A binder for this site on the sulfurtransferase complex subunit TusD, from Colwelliaceae, faced a mixed chemical problem. It had to cover nonpolar side chains on a helix, satisfy the backbone of a neighboring strand, and accommodate charged groups nearby without cutting them off from water unpaired.

The target sequence was: MSVYTLVVTTPPHQNNTATALEFAQATLAAGHTINGIFFYRDGVLNASKLTAMPSDELQAISAFVKLNEDHQVPLHLCITAGEKRGLTDDQQTMNIHSAFTVSGLGEMVELSTNADKVIQL

The starting nanobody (VHH) was: QVQLQESGGGLVQPGGSLRLSCAASGDVSRILIRGWYRQSPGKQRELVATIDNDDDTDHVYSVKGRFTISRENAKNAWYLQMNSLKPEDTGVYYCHALVIGYSISWGQGTQVTVSS

Here is the predicted structure of the unmutated complex.
């Protein structure tokens, strides 16, 4: 039984994002906990309400939201990475799915302080 | 593993400046986030500043505009430039590193004292 922090750096259309979701699901199924998923660099695009994936492709955003809803896995979005990619500004989170919490790099550090392992996917 | 060593603490008058240094050794290629925590007398340890591998930074509100974190990749070192120091900044300053595959690494701390 271990506590994991996951760092997701890839956008919803990349194969590594599917790998990240598979790892998260397997980790929970094995009886471990995930104290948070931190979306970093291009990973912040997984929180965008504006992303439209074709129906025959992985619906990564919905899958991350389901982890939050079904397993109460916190979803943290890097504020700086979001701003650099036009998802957020200093005062607004208009384009961000409500299941995601906008957080700073300090939150990634705090999650990791309370975790046994930090896995970047 | 990563080993961290702080230096640069000391006694300084209010309004003065200090520069803290953190030297890292070991598996430094896996460091994701570098930063500084402090523990003031009678308070819990708090995050002061962080810097990532893209040189994006974050600072706690109380030090914003006065403290600047930076790094020197060739030396595996990062720094905290502390200007306009106040007595409230007194405490033990710890460097830290978030290392992929582990949780977090800490230094042993360096004392900063701001008083007349």
């Amino acid at each position: 039984m271990s506590v994991y922090t996951l760092v997701v750096t890839t956008p919803p259309h990349q194969n590594n994002t599917a790998t990240a979701l598979e790892f998260a699901q397997a980790t929970l199924a094995a009886g471990h906990t995930i104290n948070g998923i931190f979306f970093y660099r291009d990973g912040v695009l997984n929180a965008s309400k504006l992303t439209a994936m074709p129906s025959d492709e992985l619906q990564a955003i919905s899958a991350f939201v389901k982890l939050n809803e079904d397993h109460q896995v916190p979803l943290h979005l890097c504020i700086t990475a979001g701003e650099k990619r036009g998802l957020t500004d200093d005062q607004q989170t208009m384009n961000i799915h409500s299941a995601f919490t906008v957080s700073g790099l300090g939150e990634m550090v705090e999650l990791s302080t309370n975790a046994d392992k930090v896995i970047q996917l | 593993q990563v080993q961290l060593q702080e230096s640069g603490g000391g006694l300084v008058q209010p309004g003065g400046s200090l520069r803290l240094s953190c030297a890292a050794s070991g598996d430094v290629s896996r460091i994701l986030i570098r930063g500084w925590y402090r523990q003031s007398p009678g308070k819990q340890r708090e995050l002061v500043a962080t810097i990532d591998n893209d040189d994006d930074t974050d600072h706690v509100y109380s030090v914003k505009g006065r403290f600047t974190i930076s790094r020197e990749n060739a030396k595996n070192a990062w720094y905290l430039q502390m200007n306009s120091l106040k007595p409230e900044d007194t405490g033990v300053y710890y460097c830290h590193a978030l290392v992929i595959g582990y949780s977090i690494s800490w230094g042993q701390g360096t004392q900063v004292t701001v008083s007349s």

All structures and binding outcomes here were computed, reflecting the predicted quality of the interface, and none was tested by experiment. Residues were numbered sequentially along each chain, without an antibody numbering scheme. Each design made one substitution in the parent, the best binder up to that point.

## Design 1: D56N

The binder's D56, in CDR2, packed against target T80 and formed a salt bridge with target K84. With asparagine there, predicted affinity was about the same, and the parent stayed.

N56 hydrogen-bonded to K84 but no longer packed against T80. Elsewhere, binder I104 gained packing with target S112, while binder L32 and I33 lost theirs with target V7 and L105, respectively. A neutral partner apparently served the lysine adequately.

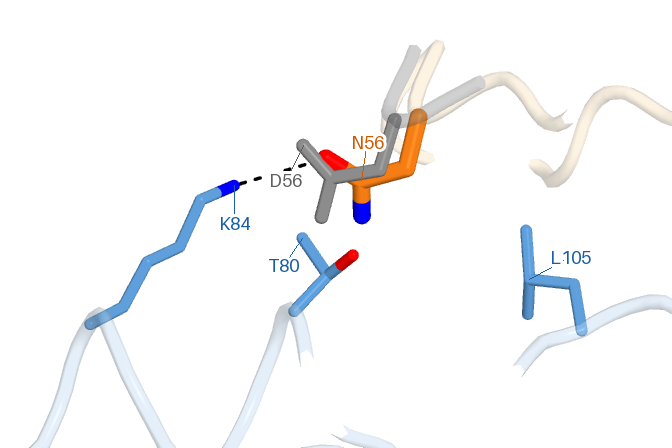
D56N near target T80, K84 and L105, with the old side chain in gray, the new one in orange and target residues in blue. Dashes in these pictures mark polar contacts in a single prediction; the text follows the consensus of the predictions, so the two can differ.

## Design 2: I104V

In CDR3, the binder's I104 only grazed target V109 and T113. Valine gave higher predicted affinity, and this design became the parent.

V104 packed against target S112 and T113. Valine keeps isoleucine's branched, nonpolar character with one carbon fewer, which probably let it sit more snugly against the helix.

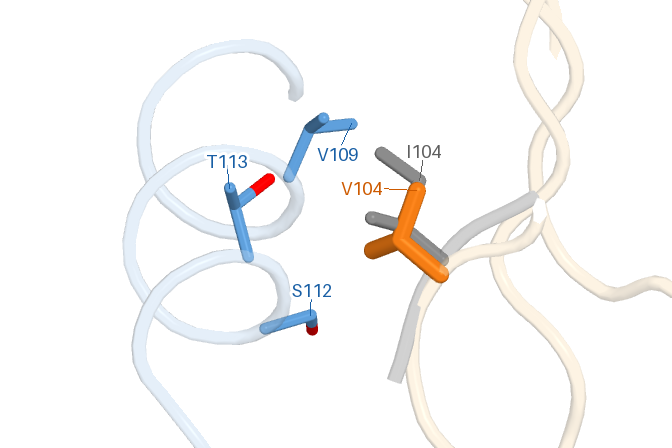
I104V beside target V109, S112 and T113.

## Design 3: D58Y

D58, in the binder's CDR2, hydrogen-bonded to the backbone of target G106. Predicted affinity was lower with tyrosine, so the substitution was dropped.

Y58 packed against G106 without that bond. Binder L47 gained contact with target V109, and binder D56 lost its packing on target T80. A carboxylate suits an exposed backbone NH, and the ring's packing probably could not make up for it.

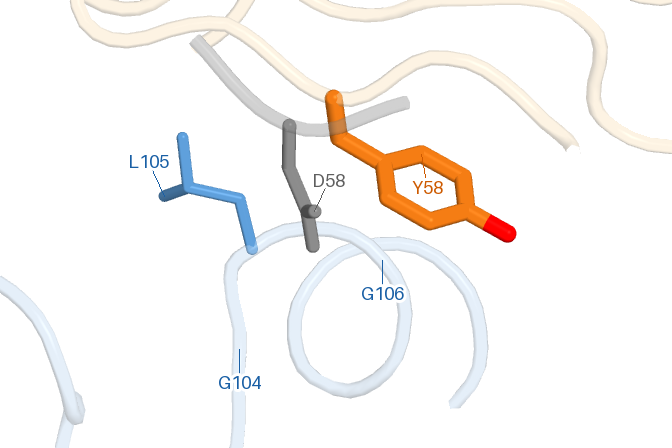
D58Y with target G104, L105 and G106.

## Design 4: D56N

This substitution returned in the parent carrying I104V, where binder D56 still touched target T80 and paired with K84. Predicted affinity again showed no real change, and aspartate was retained.

This time N56 kept the T80 packing while hydrogen-bonding to K84. Both comparisons suggested that the charge at this position was dispensable.

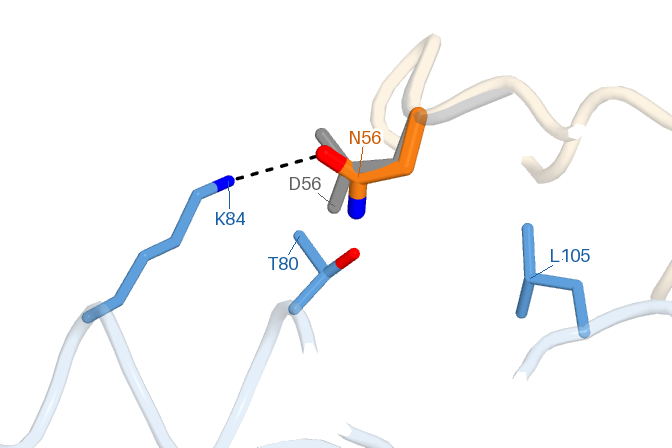
D56N alongside target T80, K84 and L105.

## Design 5: L98K

The binder's L98, in CDR3, lay against target M108, S112 and V118, between helix and strand. Lysine left predicted affinity far lower and was discarded.

The complex could not be modelled with confidence, so no new contacts could be assigned. Burying a charge in this largely nonpolar spot was the likely cost.

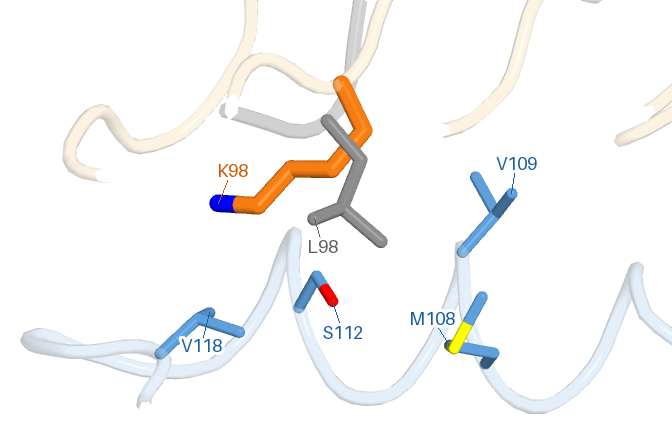
L98K with target M108, V109, S112 and V118.

## Design 6: S103W

S103, in the binder's CDR3, made only glancing contact with target S112, A115, D116 and V118. Predicted affinity was much lower with tryptophan, and the parent stood.

No reliable binding arrangement emerged. The indole may have been too large, since light contact does not necessarily mean spare room.

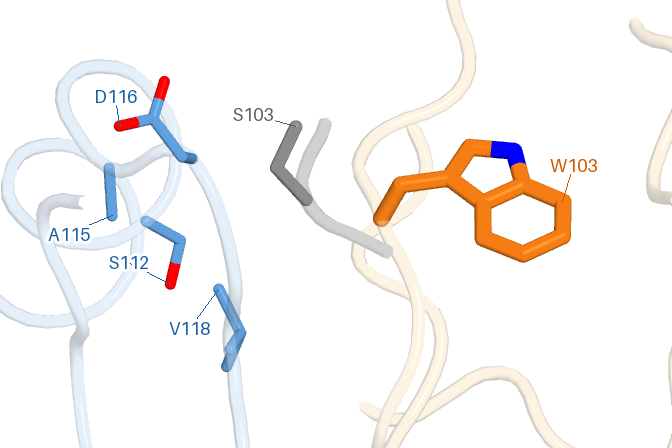
S103W near target S112, A115, D116 and V118.

## Design 7: S103K

The same binder serine, lightly touching target S112, A115, D116 and V118, was changed to lysine. Predicted affinity was lower, so serine stayed.

K103 merely brushed A115 and D116 and formed no salt bridge with the aspartate. Taken with tryptophan, this suggested that the position suited a small side chain.

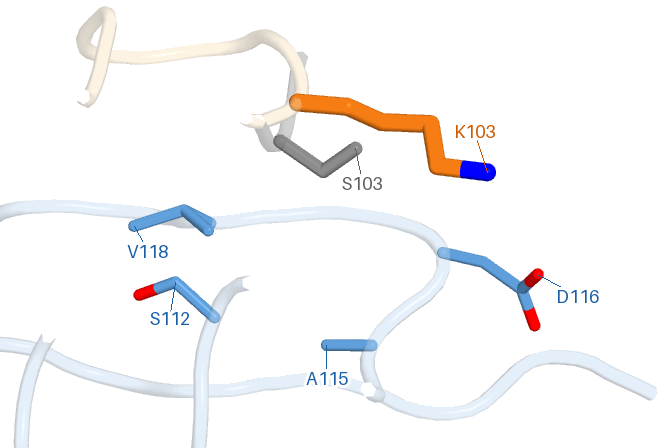
S103K near target S112, A115, D116 and V118.

## Design 8: V104T

The binder's V104 rested against target S112 and T113. Threonine gave lower predicted affinity and was not kept.

T104 hardly touched either residue. Threonine has nearly valine's shape, with a hydroxyl replacing a methyl, so the position seemed to need nonpolar character as well as compact size, even opposite polar residues.

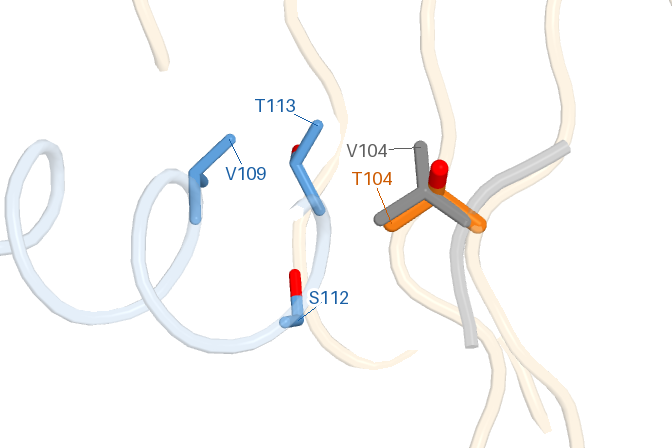
V104T beside target V109, S112 and T113.

## Design 9: D54N

In CDR2, the binder's D54 formed a salt bridge with target R41. With the neutral amide, predicted affinity was lower, and the parent remained.

N54 made only faint contact with R41. Packing was also lost between binder I33 and target V109, binder D52 and target L105, and binder D56 and target T80. Unlike the charge at position 56, this one appeared to help hold the surrounding interface in place.

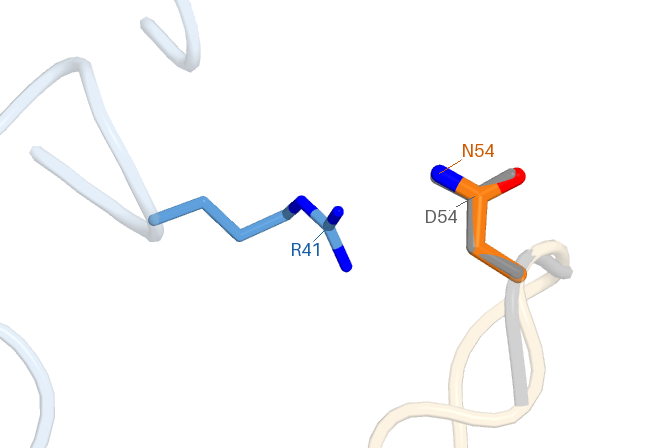
D54N near target R41, with the old binder superimposed on the new pose.

## Design 10: T50L

The binder's T50, in CDR2, skimmed target L105, G106 and V109. Leucine left predicted affinity essentially unchanged and was not carried forward.

L50 packed against L105 and V109, and binder L98 also reached V109, but binder L47 lost its packing on G106. The gains and the loss may have cancelled.

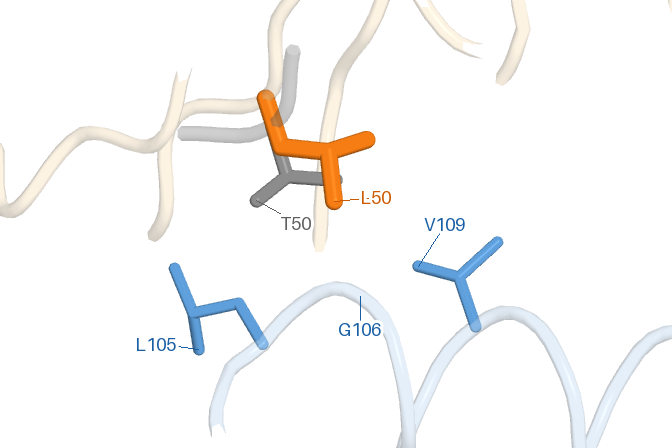
T50L with target L105, G106 and V109.

## Design 11: Y102N

Y102, in the binder's CDR3, shared a backbone-to-backbone hydrogen bond with target V118. Predicted affinity was lower for asparagine, so tyrosine stayed.

N102 kept the same bond, and the contacts did not explain the difference. Tyrosine may have better supported the loop's conformation.

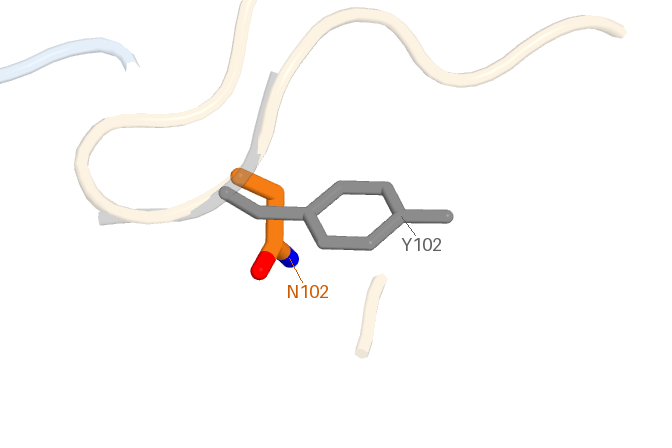
Y102N, with no target residue close enough to be drawn.

## Design 12: I100R

The binder's I100, in CDR3, packed against Q120 on the target strand. Arginine gave far lower predicted affinity and was set aside.

The model found no dependable placement for the binder. A long, charged side chain was perhaps a poor replacement for compact nonpolar packing.

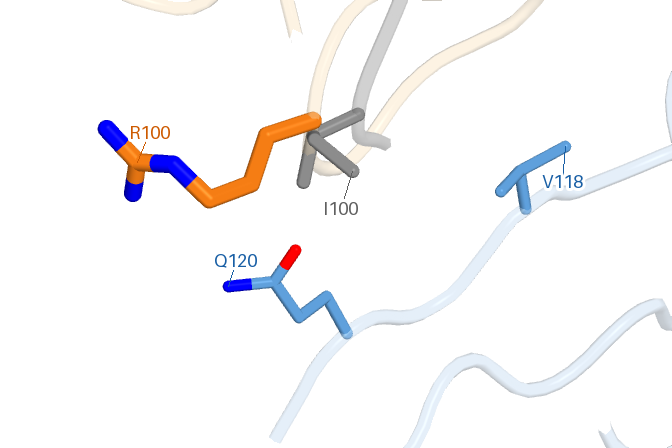
I100R near target V118 and Q120.

## Design 13: I100S

Serine was next put in place of binder I100, which leaned on target Q120. Predicted affinity was lower, and the parent was kept.

S100 only grazed target V118 and Q120, although binder L32 now packed against Q120. Serine probably offered too little nonpolar surface.

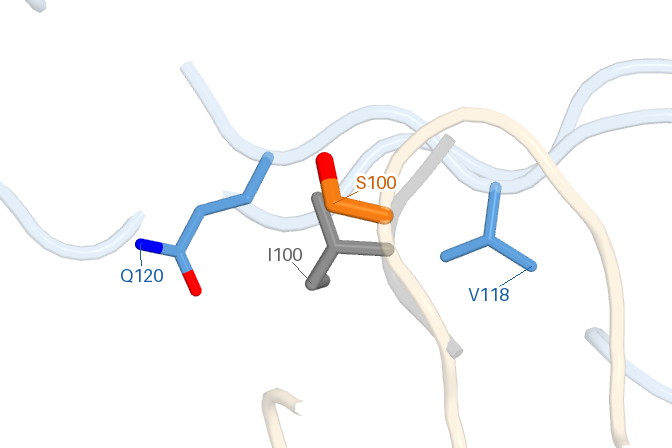
I100S near target V118 and Q120.

## Design 14: I100G

Glycine removed the side chain with which binder I100 contacted target Q120. Predicted affinity was far lower, leaving isoleucine in place.

The binding geometry was too uncertain to interpret. Glycine offers no side-chain packing and may also have loosened the loop. All three replacements pointed to a need for a substantial nonpolar residue here.

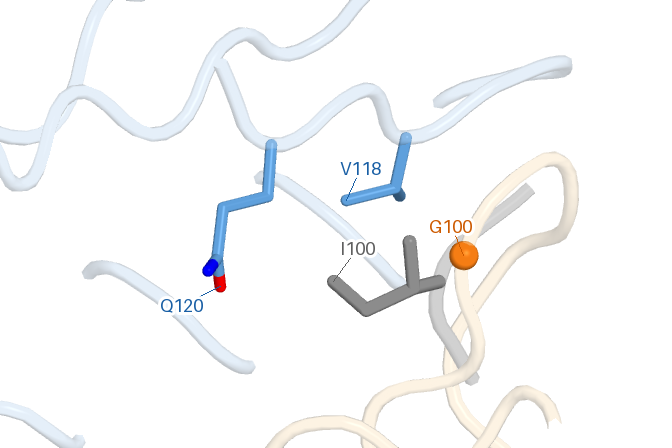
I100G near target V118 and Q120.

## Design 15: L98V

The binder's L98, packed against target M108, S112 and V118, was shortened to valine. Predicted affinity was higher, and the new parent carried L98V+I104V.

V98 kept S112 and V118 and exchanged M108 for target V109. Considered with lysine, this suggested that the space between helix and strand best accommodated a short, nonpolar side chain.

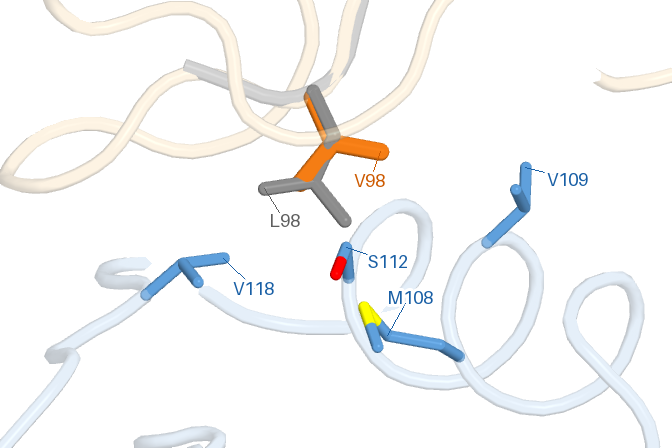
L98V with target M108, V109, S112 and V118.

## Design 16: I33A

In CDR1, the binder's I33 packed against target L105, M108 and V109. Alanine produced higher predicted affinity, and this design became the parent.

A33 scarcely touched M108 and V109, but other binder residues gained contacts. Framework Y37 packed against target E110 and hydrogen-bonded to target T113, while T50 packed against target L105. Removing bulk probably allowed the wider binding face to settle against the helix.

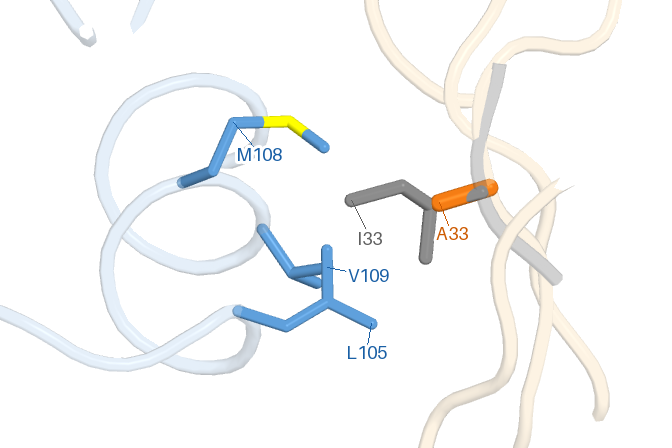
I33A beside target L105, M108 and V109.

## Design 17: I51V

The binder's I51, in CDR2, made marginal contact with target L105. Predicted affinity was about the same with valine, so the parent stayed.

V51 touched L105 just as lightly, suggesting that the extra carbon contributed little to the interface.

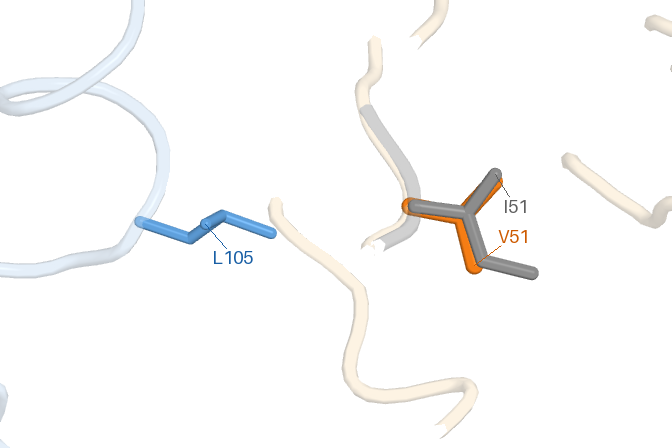
I51V near target L105.

## The resulting binder

The best design carried I33A+L98V+I104V. Its interface was modelled with confidence, and its predicted affinity was far higher than that of the starting nanobody.

Its sequence was: QVQLQESGGGLVQPGGSLRLSCAASGDVSRILARGWYRQSPGKQRELVATIDNDDDTDHVYSVKGRFTISRENAKNAWYLQMNSLKPEDTGVYYCHAVVIGYSVSWGQGTQVTVSS

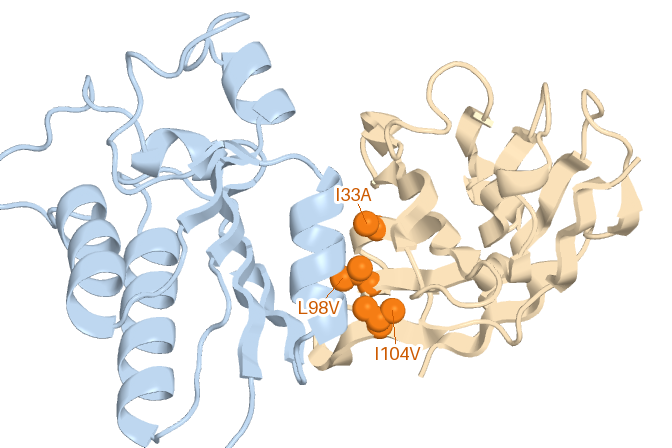
The whole final complex, with the target in pale blue, the binder in pale orange and the side chains that differed from the start as orange spheres.

The predictions favored compact nonpolar side chains against the target helix: valine at binder position 98, meeting V109, S112 and the strand's V118, and valine at 104, meeting S112 and T113. Alanine at binder position 33 appeared to leave room for Y37 and T50 to engage. Along the strand, binder G101 and Y102 bonded to the backbone of target V118, and the predictions preferred isoleucine at 100 against target Q120, tyrosine at 102 and a small serine at 103.

In CDR2, they favored aspartate at 54 for target R41 and at 58 for the backbone of target L105 and G106. Binder D52 hydrogen-bonded to target Y40 but was never varied, while position 56 accepted either aspartate or asparagine opposite target K84.

The changes to avoid, by these predictions, were a positive charge at binder position 98 or 100, a tiny residue at 100, bulk at 103, a hydroxyl at 104, and loss of the aspartate at 54 or 58. Overall, they favored a close fit with those polar partners preserved, rather than larger side chains.